Target: flagellar FliJ protein from Hyphomicrobium.

Target sequence: MIEARLKKARRLLDLHKGLQRLEEERITGLRSRQAELAALQEELCGSLNTDEGPQGLFVPVIVRRLKSLSEESVRVAEELERRSRALSVLASRTKCAERLSRTYEQRHARARAEKELLDVIERITRPEGASLP

Starting minibinder: NERIERLKKKLQALSDNLDDVIELLEEDDDDEAEDLLDELVDELEEAFDALMEEIKKELEKRRESKRGRSRRPA

Structure prediction before any mutation:
């Protein structure tokens, strides 16, 4: 049935929009972590610049922490790139689902218009003695 | 979560198959392609619902882990 297939095509579209939102939420979380890492790195660099005598004893600890933050920042950036590529593919598939939905909508509209035309033809070719008031 | 990742991969595989089916349906009114679409939509829906359920379980597990992390004295 064309109506049942139209309903399934629309459900397919809704599913892909849901997948898109899930991926966008993950990307938003990664961007937030990236900003957190940048803020932490800036704070630690500021600590190095406000140097006062005995604070040189803490420099190796601060440098080690900065290296750790930089390593995580690289991992977050790499995951962001992977998620962005996945989102791009998913957006393309959402467009495919939209195309399918429009195709079935057009088939449904054409089938209905054909039925209406056939109904009209049947009425105007109906034998005259069969007419009702 | 290992189940979540498996479900994500299953959804990706099912979504990959969609491109071929849509192309067939746009060119021809092919009954076999329409049967494949019906099967894909059903499998995608089932897998998506399973993924949402596993995500809800994971979030609740993390919430419970935070509340029960400390062992309280009797």
């Amino acid at each position: 049935m064309i109506e049942a297939r139209l309903k399934k095509a629309r459900r397919l579209l809704d599913l892909h929009k849901g997948l898109q939102r899930l991926e966008e939420e993950r990307i938003t979380g990664l961007r937030s972590r990236q900003a957190e890492l940048a803020a932490l790195q800036e704070e630690l660099c500021g600590s190095l610049n406000t140097d006062e005598g005995p604070q040189g004893l803490f420099v190796p600890v601060i440098v080690r922490r900065l290296k750790s933050l930089s390593e995580e920042s690289v991992r977050v950036a790499e995951e962001l790139e992977r998620r962005s590529r996945a989102l791009s593919v998913l957006a393309s598939r959402t467009k495919c689902a939209e195309r399918l939905s429009r195709t079935y909508e057009q088939r449904h509209a054409r089938a209905r218009a054909e039925k209406e035309l056939l109904d009209v033809i049947e009425r105007i070719t109906r034998p005259e003695g069969a007419s009702l008031p | 979560n290992e189940r979540i990742e498996r479900l994500k991969k299953k959804l990706q595989a099912l979504s990959d198959n969609l491109d071929d089916v849509i192309e067939l349906l746009e060119e021809d009114d092919d009954d076999e392609a329409e049967d494949l679409l019906d099967e894909l939509v059903d499998e995608l829906e089932e897998a998506f619902d399973a993924l949402m359920e596993e995500i809800k379980k994971e979030l609740e597990k993390r919430r419970e882990s935070k509340r029960g992390r400390s062992r309280r004295p009797a």

All structures and binding outcomes here are computed predictions, not measurements.

## Trial 1: R71P

The replacement R71P ranks level with the starting design, which stays the reference, meaning the best design so far. Position 71 lies in the binder's C-terminal loop, where neither arginine nor proline keeps a contact with the target.

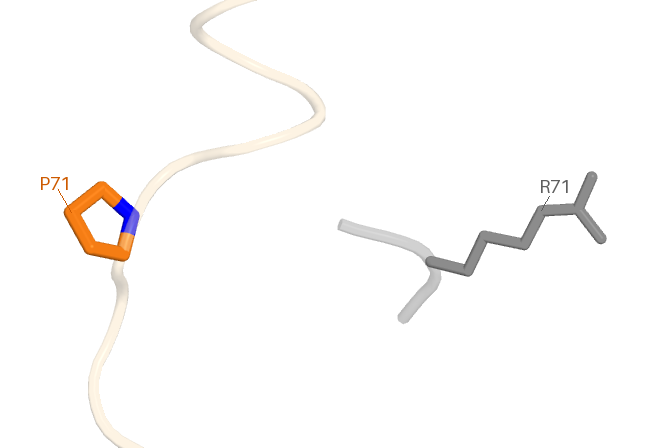
R71P, with the old binder overlaid on the new pose, the old side chain gray and the new one orange; target residues, blue in close-ups, are too distant to appear. In every panel, a dashed line is a polar contact in that particular model; the text counts only contacts that most of the models share.

## Trial 2: D16E

D16E, in binder helix 1, leaves predicted binding about unchanged and is not kept. Aspartate lies against target R93 and forms a salt bridge with it, while the longer glutamate only grazes it. This bridge appears dispensable.

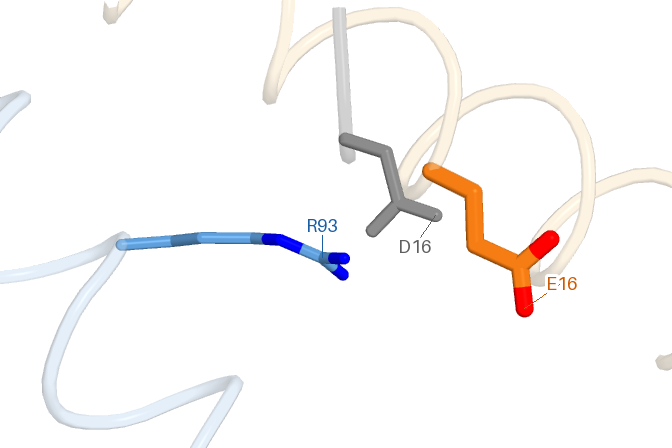
D16E beside target R93.

## Trial 3: K8V, D49A, I55F

With K8V in helix 1 and D49A and I55F in helix 2, the design ranks lower, and the reference stands. Originally, binder K8 sits near the like charge of target R26, while D49 and I55 brush target R11 and L22, respectively. The variant cannot be placed reliably on the target, so contacts cannot assign the loss to any one replacement.

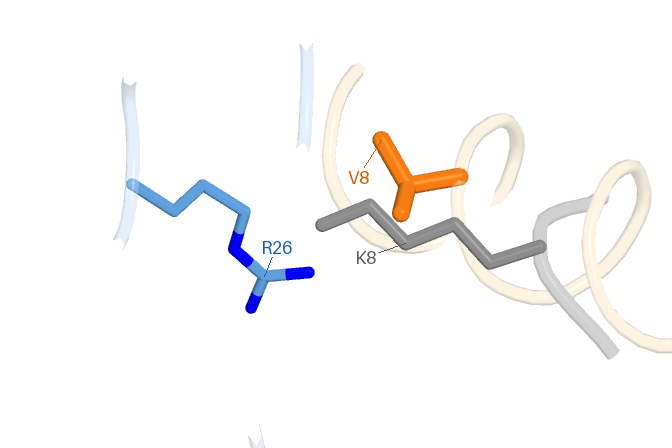
K8V with target R26.

## Trial 4: K8Y, L18I, A33V

Together, K8Y, L18I and A33V come out ahead in the prediction and become the reference. In helix 1, Y8 rests against target R26, exchanging a likely repulsion for an aromatic ring suited to arginine's flat end. I18 keeps leucine's contact with target L12, and position 33 in helix 2 stays off the interface. Binder L44 gains target L15, while binder L25 loses target L100. Tyrosine is a plausible source of the gain but is not tested alone.

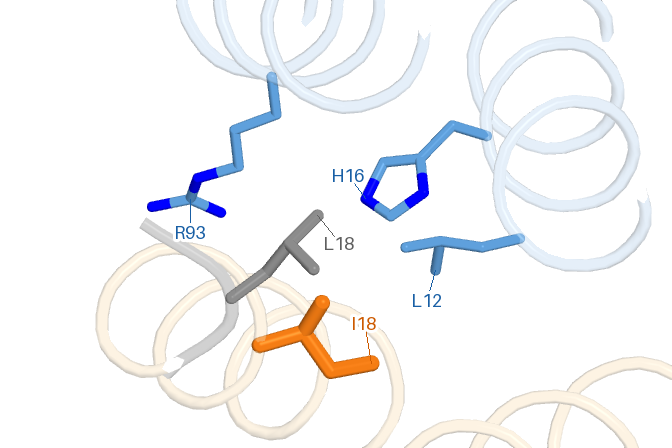
L18I among target L12, H16 and R93.

## Trial 5: V41M

V41M gives a poorer predicted binder and is dropped. This helix 2 valine fits against target K8 and L12. Methionine keeps both and reaches target R11, and binder D38 gains a salt bridge to target K8. The added contacts do not explain the decline; the site may prefer a compact side chain.

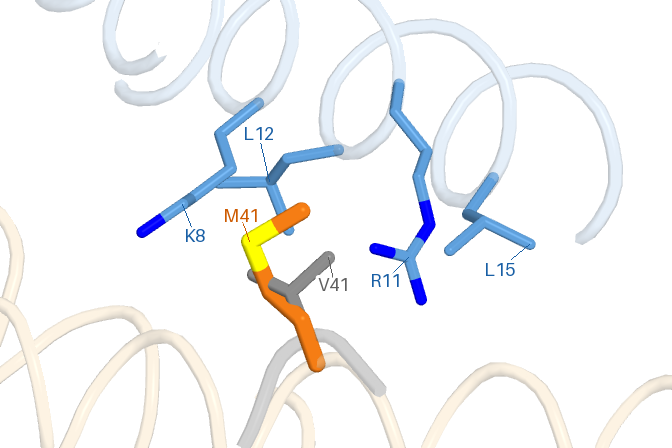
V41M with target K8, R11, L12 and L15.

## Trial 6: F48Y, R71P

Predicted binding is stronger with F48Y and R71P, and both are carried forward. In helix 2, Y48 covers the same nonpolar target patch as phenylalanine: L15, G18, L19 and L22. Binder Y8 now also meets target L22. P71 has no lasting contact and made no difference in trial 1, which suggests that Y48 is responsible.

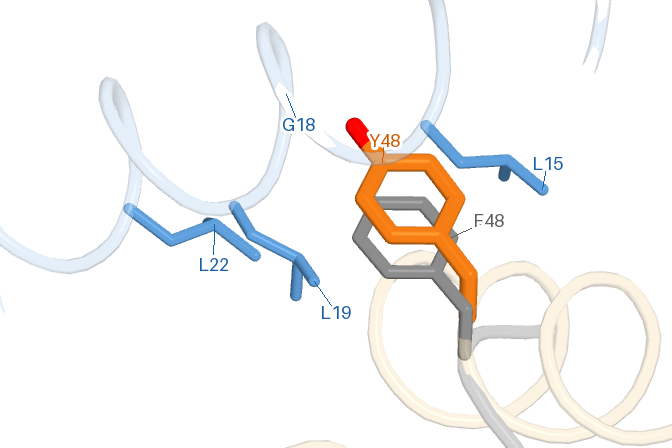
F48Y against target L15, G18, L19 and L22.

## Trial 7: L51I

L51I, in helix 2, ranks far lower and is discarded. Both isomers only skim target L22, but elsewhere binder E34 loses its hydrogen bond to target Y104. Branching next to the backbone may disturb the binder's helix packing, though the local contacts do not explain so large a fall.

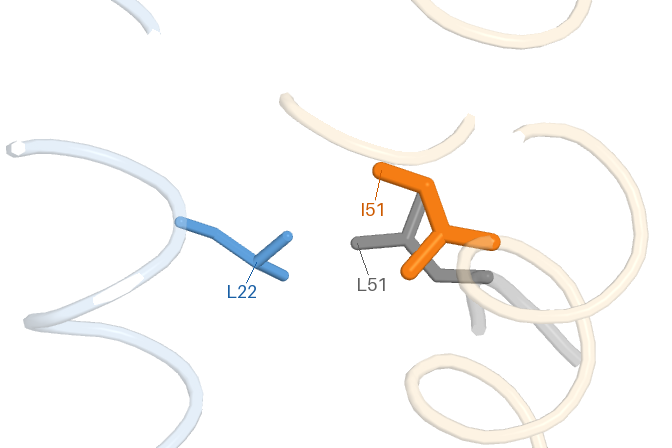
L51I near target L22.

## Trial 8: D49G

With D49G, predicted binding is much weaker, so the reference holds. A glancing contact with target R11 disappears. Binder D35 and D38 also lose salt bridges to target R5, and V41 leaves target L12, although I22 gains that leucine and D38 pairs with target K8. Flexible glycine may loosen helix 2, which would fit such scattered changes.

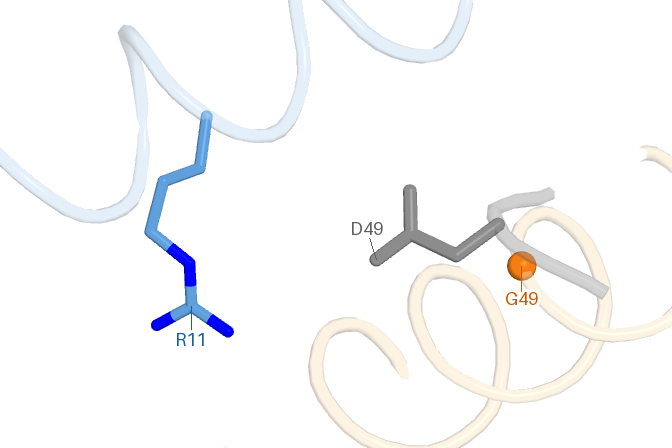
D49G near target R11.

## Trial 9: Q12D

Q12D makes a better predicted binder, which becomes the reference. The helix 1 glutamine hardly reaches target R93, whereas aspartate forms a salt bridge with it, and binder S15 now settles against the same arginine. The complementary charge probably accounts for the gain.

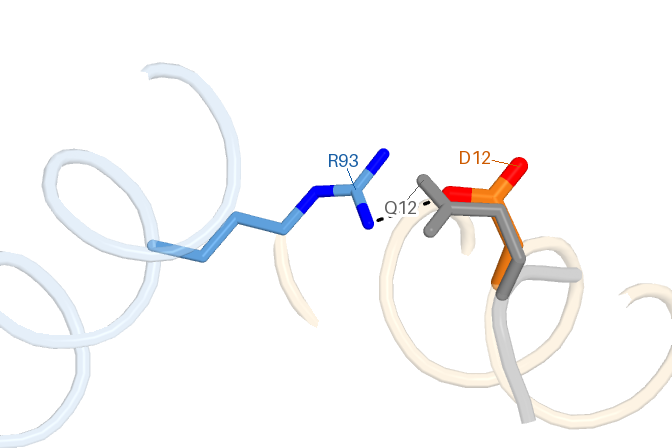
Q12D beside target R93.

## Trial 10: E5H, L44A

The pair E5H and L44A comes out far behind in the prediction and is set aside. In helix 1, histidine gives up the salt bridge from E5 to target R26. In helix 2, A44 still touches target L15 but offers less nonpolar surface. The binder shifts, gaining contacts at target R5 and K8, while its Y8, S15 and D19 lose contacts with target R26, H16 and R93, respectively. Either replacement could be responsible.

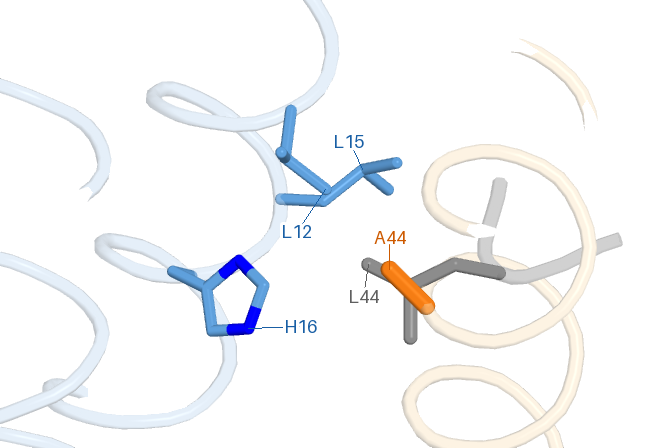
L44A with target L12, L15 and H16.

## Trial 11: L44M, E45R

L44M and E45R, neighbours in helix 2, rank about even with the reference and are not adopted. Position 44 moves from target L15 to H16. At position 45, a salt bridge to target R11 gives way to adjacent positive charges. Binder D12, S15 and I18 gain contacts around target R93 and H16, while D19, I22 and D29 lose others. The gains may offset the losses, but neither replacement is shown to be harmless alone.

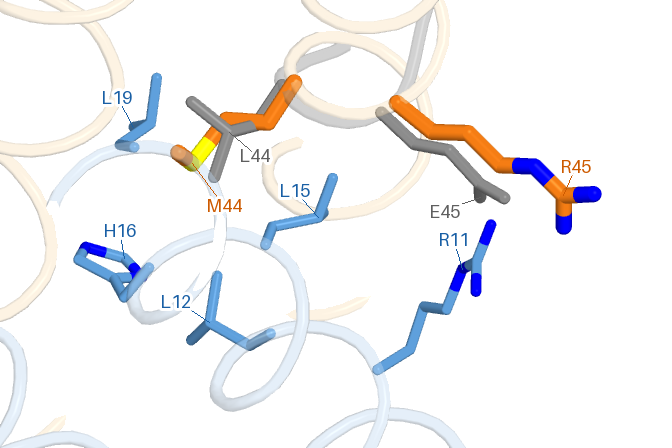
L44M and E45R with target R11, L12, L15, H16 and L19.

## Trial 12: E34Q

E34Q ranks higher and enters the reference. This helix 2 glutamate forms salt bridges with target R5 and R107 and a hydrogen bond with target Y104. Glutamine gives up the bridges but keeps the hydrogen bond, still lies against R5 and adds packing with Y104. Binder D35 also loses its bridge to R5. A neutral amide may be easier than a charge to tuck beside an aromatic ring.

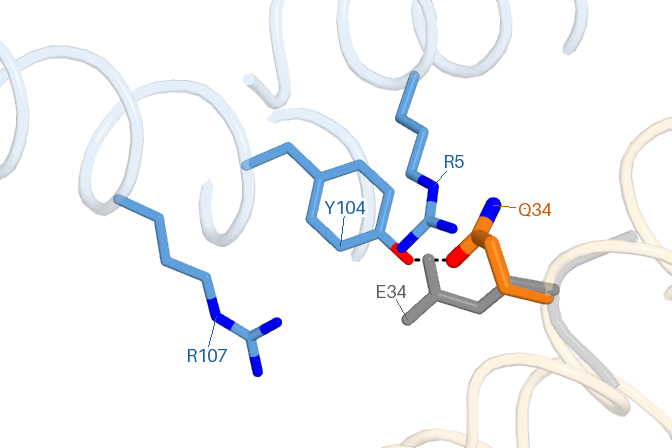
E34Q among target R5, Y104 and R107.

## Trial 13: R6A

R6A makes no clear difference to predicted binding, and the reference keeps its arginine. Neither side chain engages the target from this helix 1 position, consistent with the flat result.

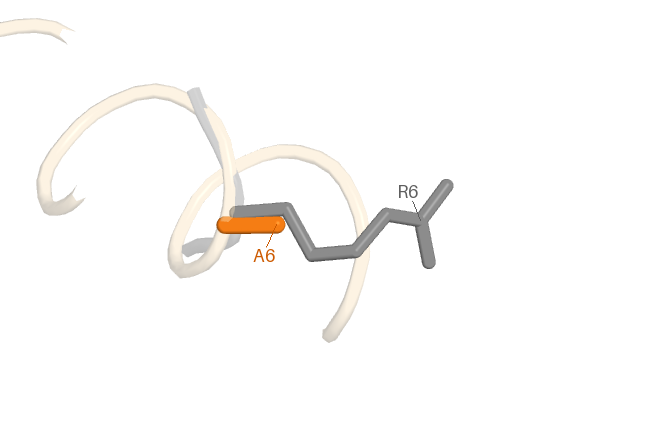
R6A, with no target residue near enough to draw.

## Trial 14: L25M

The L25M variant is a far poorer predicted binder and is not retained. In helix 1, leucine only brushes target Y104; methionine holds no contact, and the binder docks differently. Leucine may support the binder's own helix arrangement, since its faint target contact hardly explains the loss.

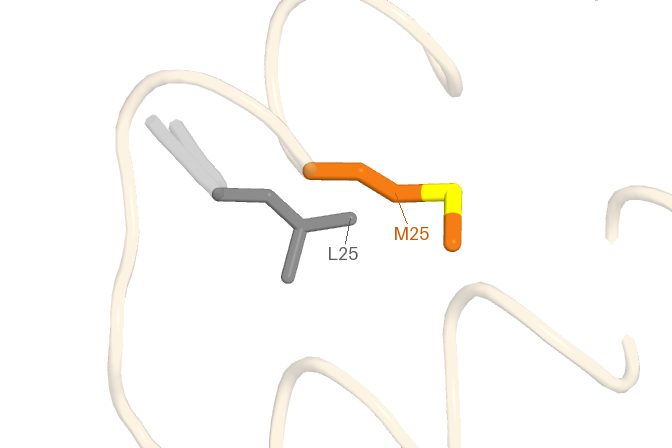
L25M, with the old binder overlaid on the new pose and no target residue in drawing range.

## Trial 15: D38A

Predicted binding is far weaker after D38A, so aspartate stays. From helix 2 it lies against target K8, whereas alanine has no stable partner and the binder takes a different pose. An acid facing this basic stretch of the target may help set the orientation.

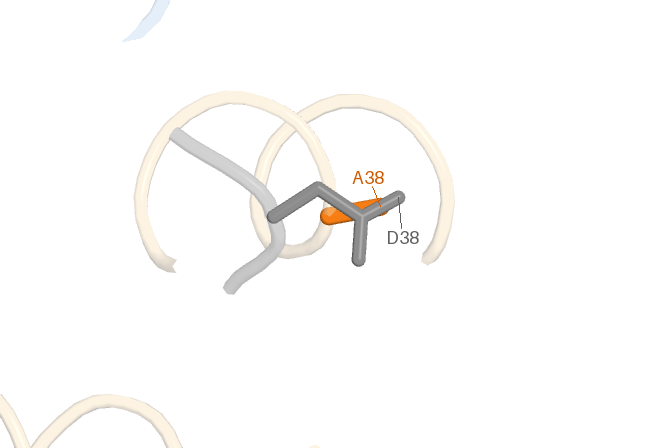
D38A, with the old binder superimposed on the new pose and no target residue close enough to show.

## Trial 16: L44Y

L44Y comes out behind in the prediction and is dropped. Leucine meets target L15, while tyrosine spreads from helix 2 across target L12, L15, H16 and L19 and hydrogen-bonds to H16. However, binder S15 loses its own bond to H16, and D19 and Q34 lose packing with target R93 and Y104, respectively. The bulky ring may gain its contacts at the expense of the wider fit.

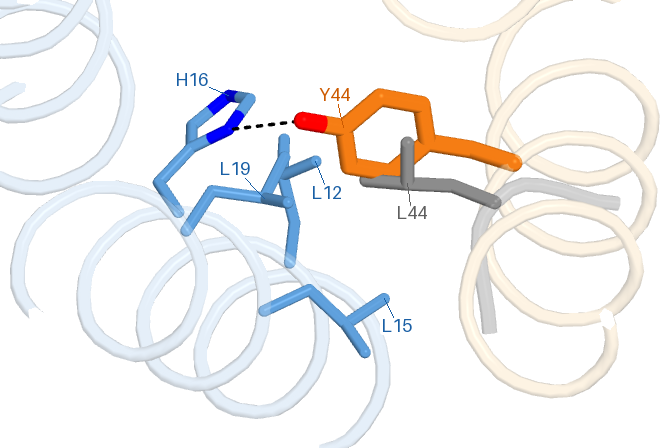
L44Y with target L12, L15, H16 and L19.

## Trial 17: D16A, R72D

Combining D16A and R72D leaves the ranking much the same, and neither is kept. Alanine loses the helix 1 salt bridge to target R93 and scarcely touches it, while loop position 72 has no steady partner either way. As in trial 2, the D16 bridge seems to matter little.

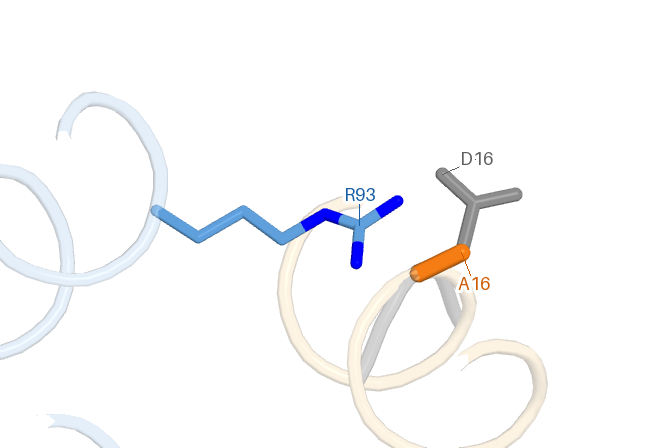
D16A beside target R93.

## Trial 18: I18K, E45A, Y48L

A design carrying I18K, E45A and Y48L ranks far lower, leaving the reference in place. In the reference, I18 meets target L12, E45 pairs with target R11, and Y48 covers the leucines around target G18. The variant has no dependable docking. A charge facing leucine, a removed acid and a missing ring could each hurt, but their effects cannot be separated.

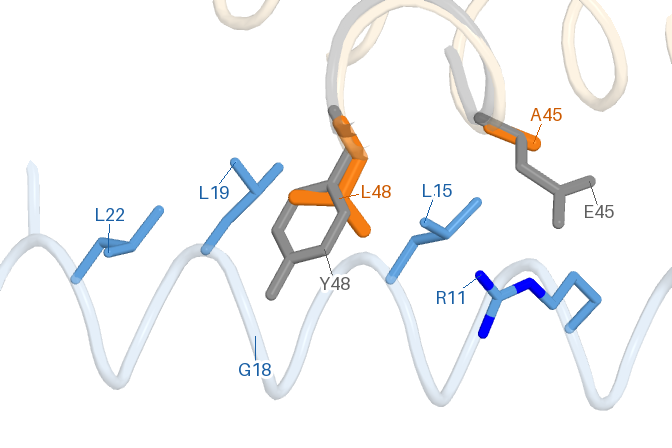
Y48L and E45A, overlaid on the earlier design's pose, with target R11, L15, G18, L19 and L22.

## Trial 19: S15N

S15N weakens predicted binding and is not adopted. The helix 1 serine hydrogen-bonds to target H16 and R93; asparagine still touches R93 but bonds only to H16. The salt bridge from binder D12 to R93 disappears as D19 gains one, and binder L11 and I22 lose target L19 and L100, respectively. The larger side chain probably crowds this site.

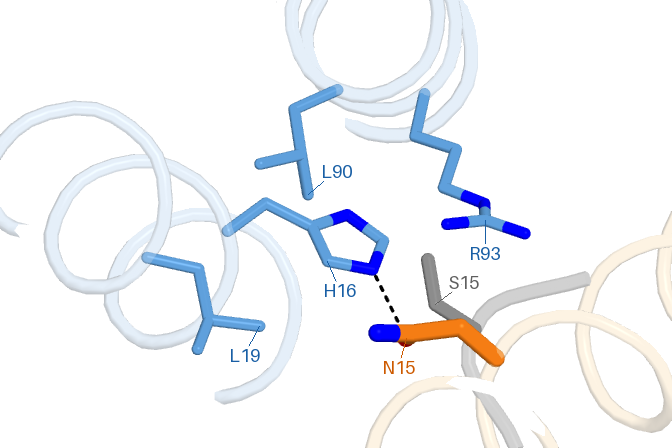
S15N among target H16, L19, L90 and R93.

## Final design

The best design is the reference from trial 12, a far better predicted binder than the start. It carries K8Y, Q12D, L18I, A33V, E34Q, F48Y and R71P, and its interface is modelled with confidence.

Final sequence: NERIERLYKKLDALSDNIDDVIELLEEDDDDEVQDLLDELVDELEEAYDALMEEIKKELEKRRESKRGRSPRPA

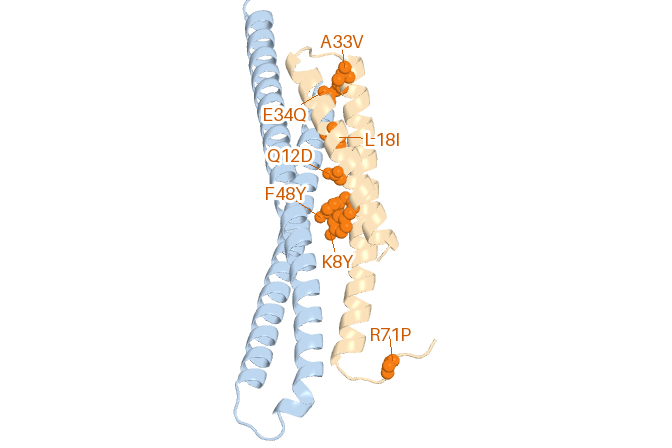
The whole final complex, with the target pale blue, the binder pale orange and side chains that differ from the start as orange spheres.

## What this target wants

The predictions favor nonpolar cover for the target's L12, L15, L19 and L22, supplied by binder L11, I18, V41, L44, Y48 and M52. Compact valine suits position 41, and leucine outranks tyrosine at 44. Tyrosines appear to suit position 48 and position 8, beside target R26, although both arrive with other replacements.

Around this strip, the favored binder meets basic target residues with acids: D12 at R93, D38 and D42 at K8, and E45 at R11. Single replacements support D12 and D38, whereas the D16 bridge is expendable. Neutral polar side chains are favored at position 15, where small serine links target H16 and R93, and at 34, where glutamine meets target Y104.

The predictions disfavor extra bulk at binder positions 15 and 41, glycine at 49, methionine at 25 and isoleucine at 51. Those last three positions hardly touch the target, yet the replacements carry large predicted costs, so a faint contact does not mean a position is free to change.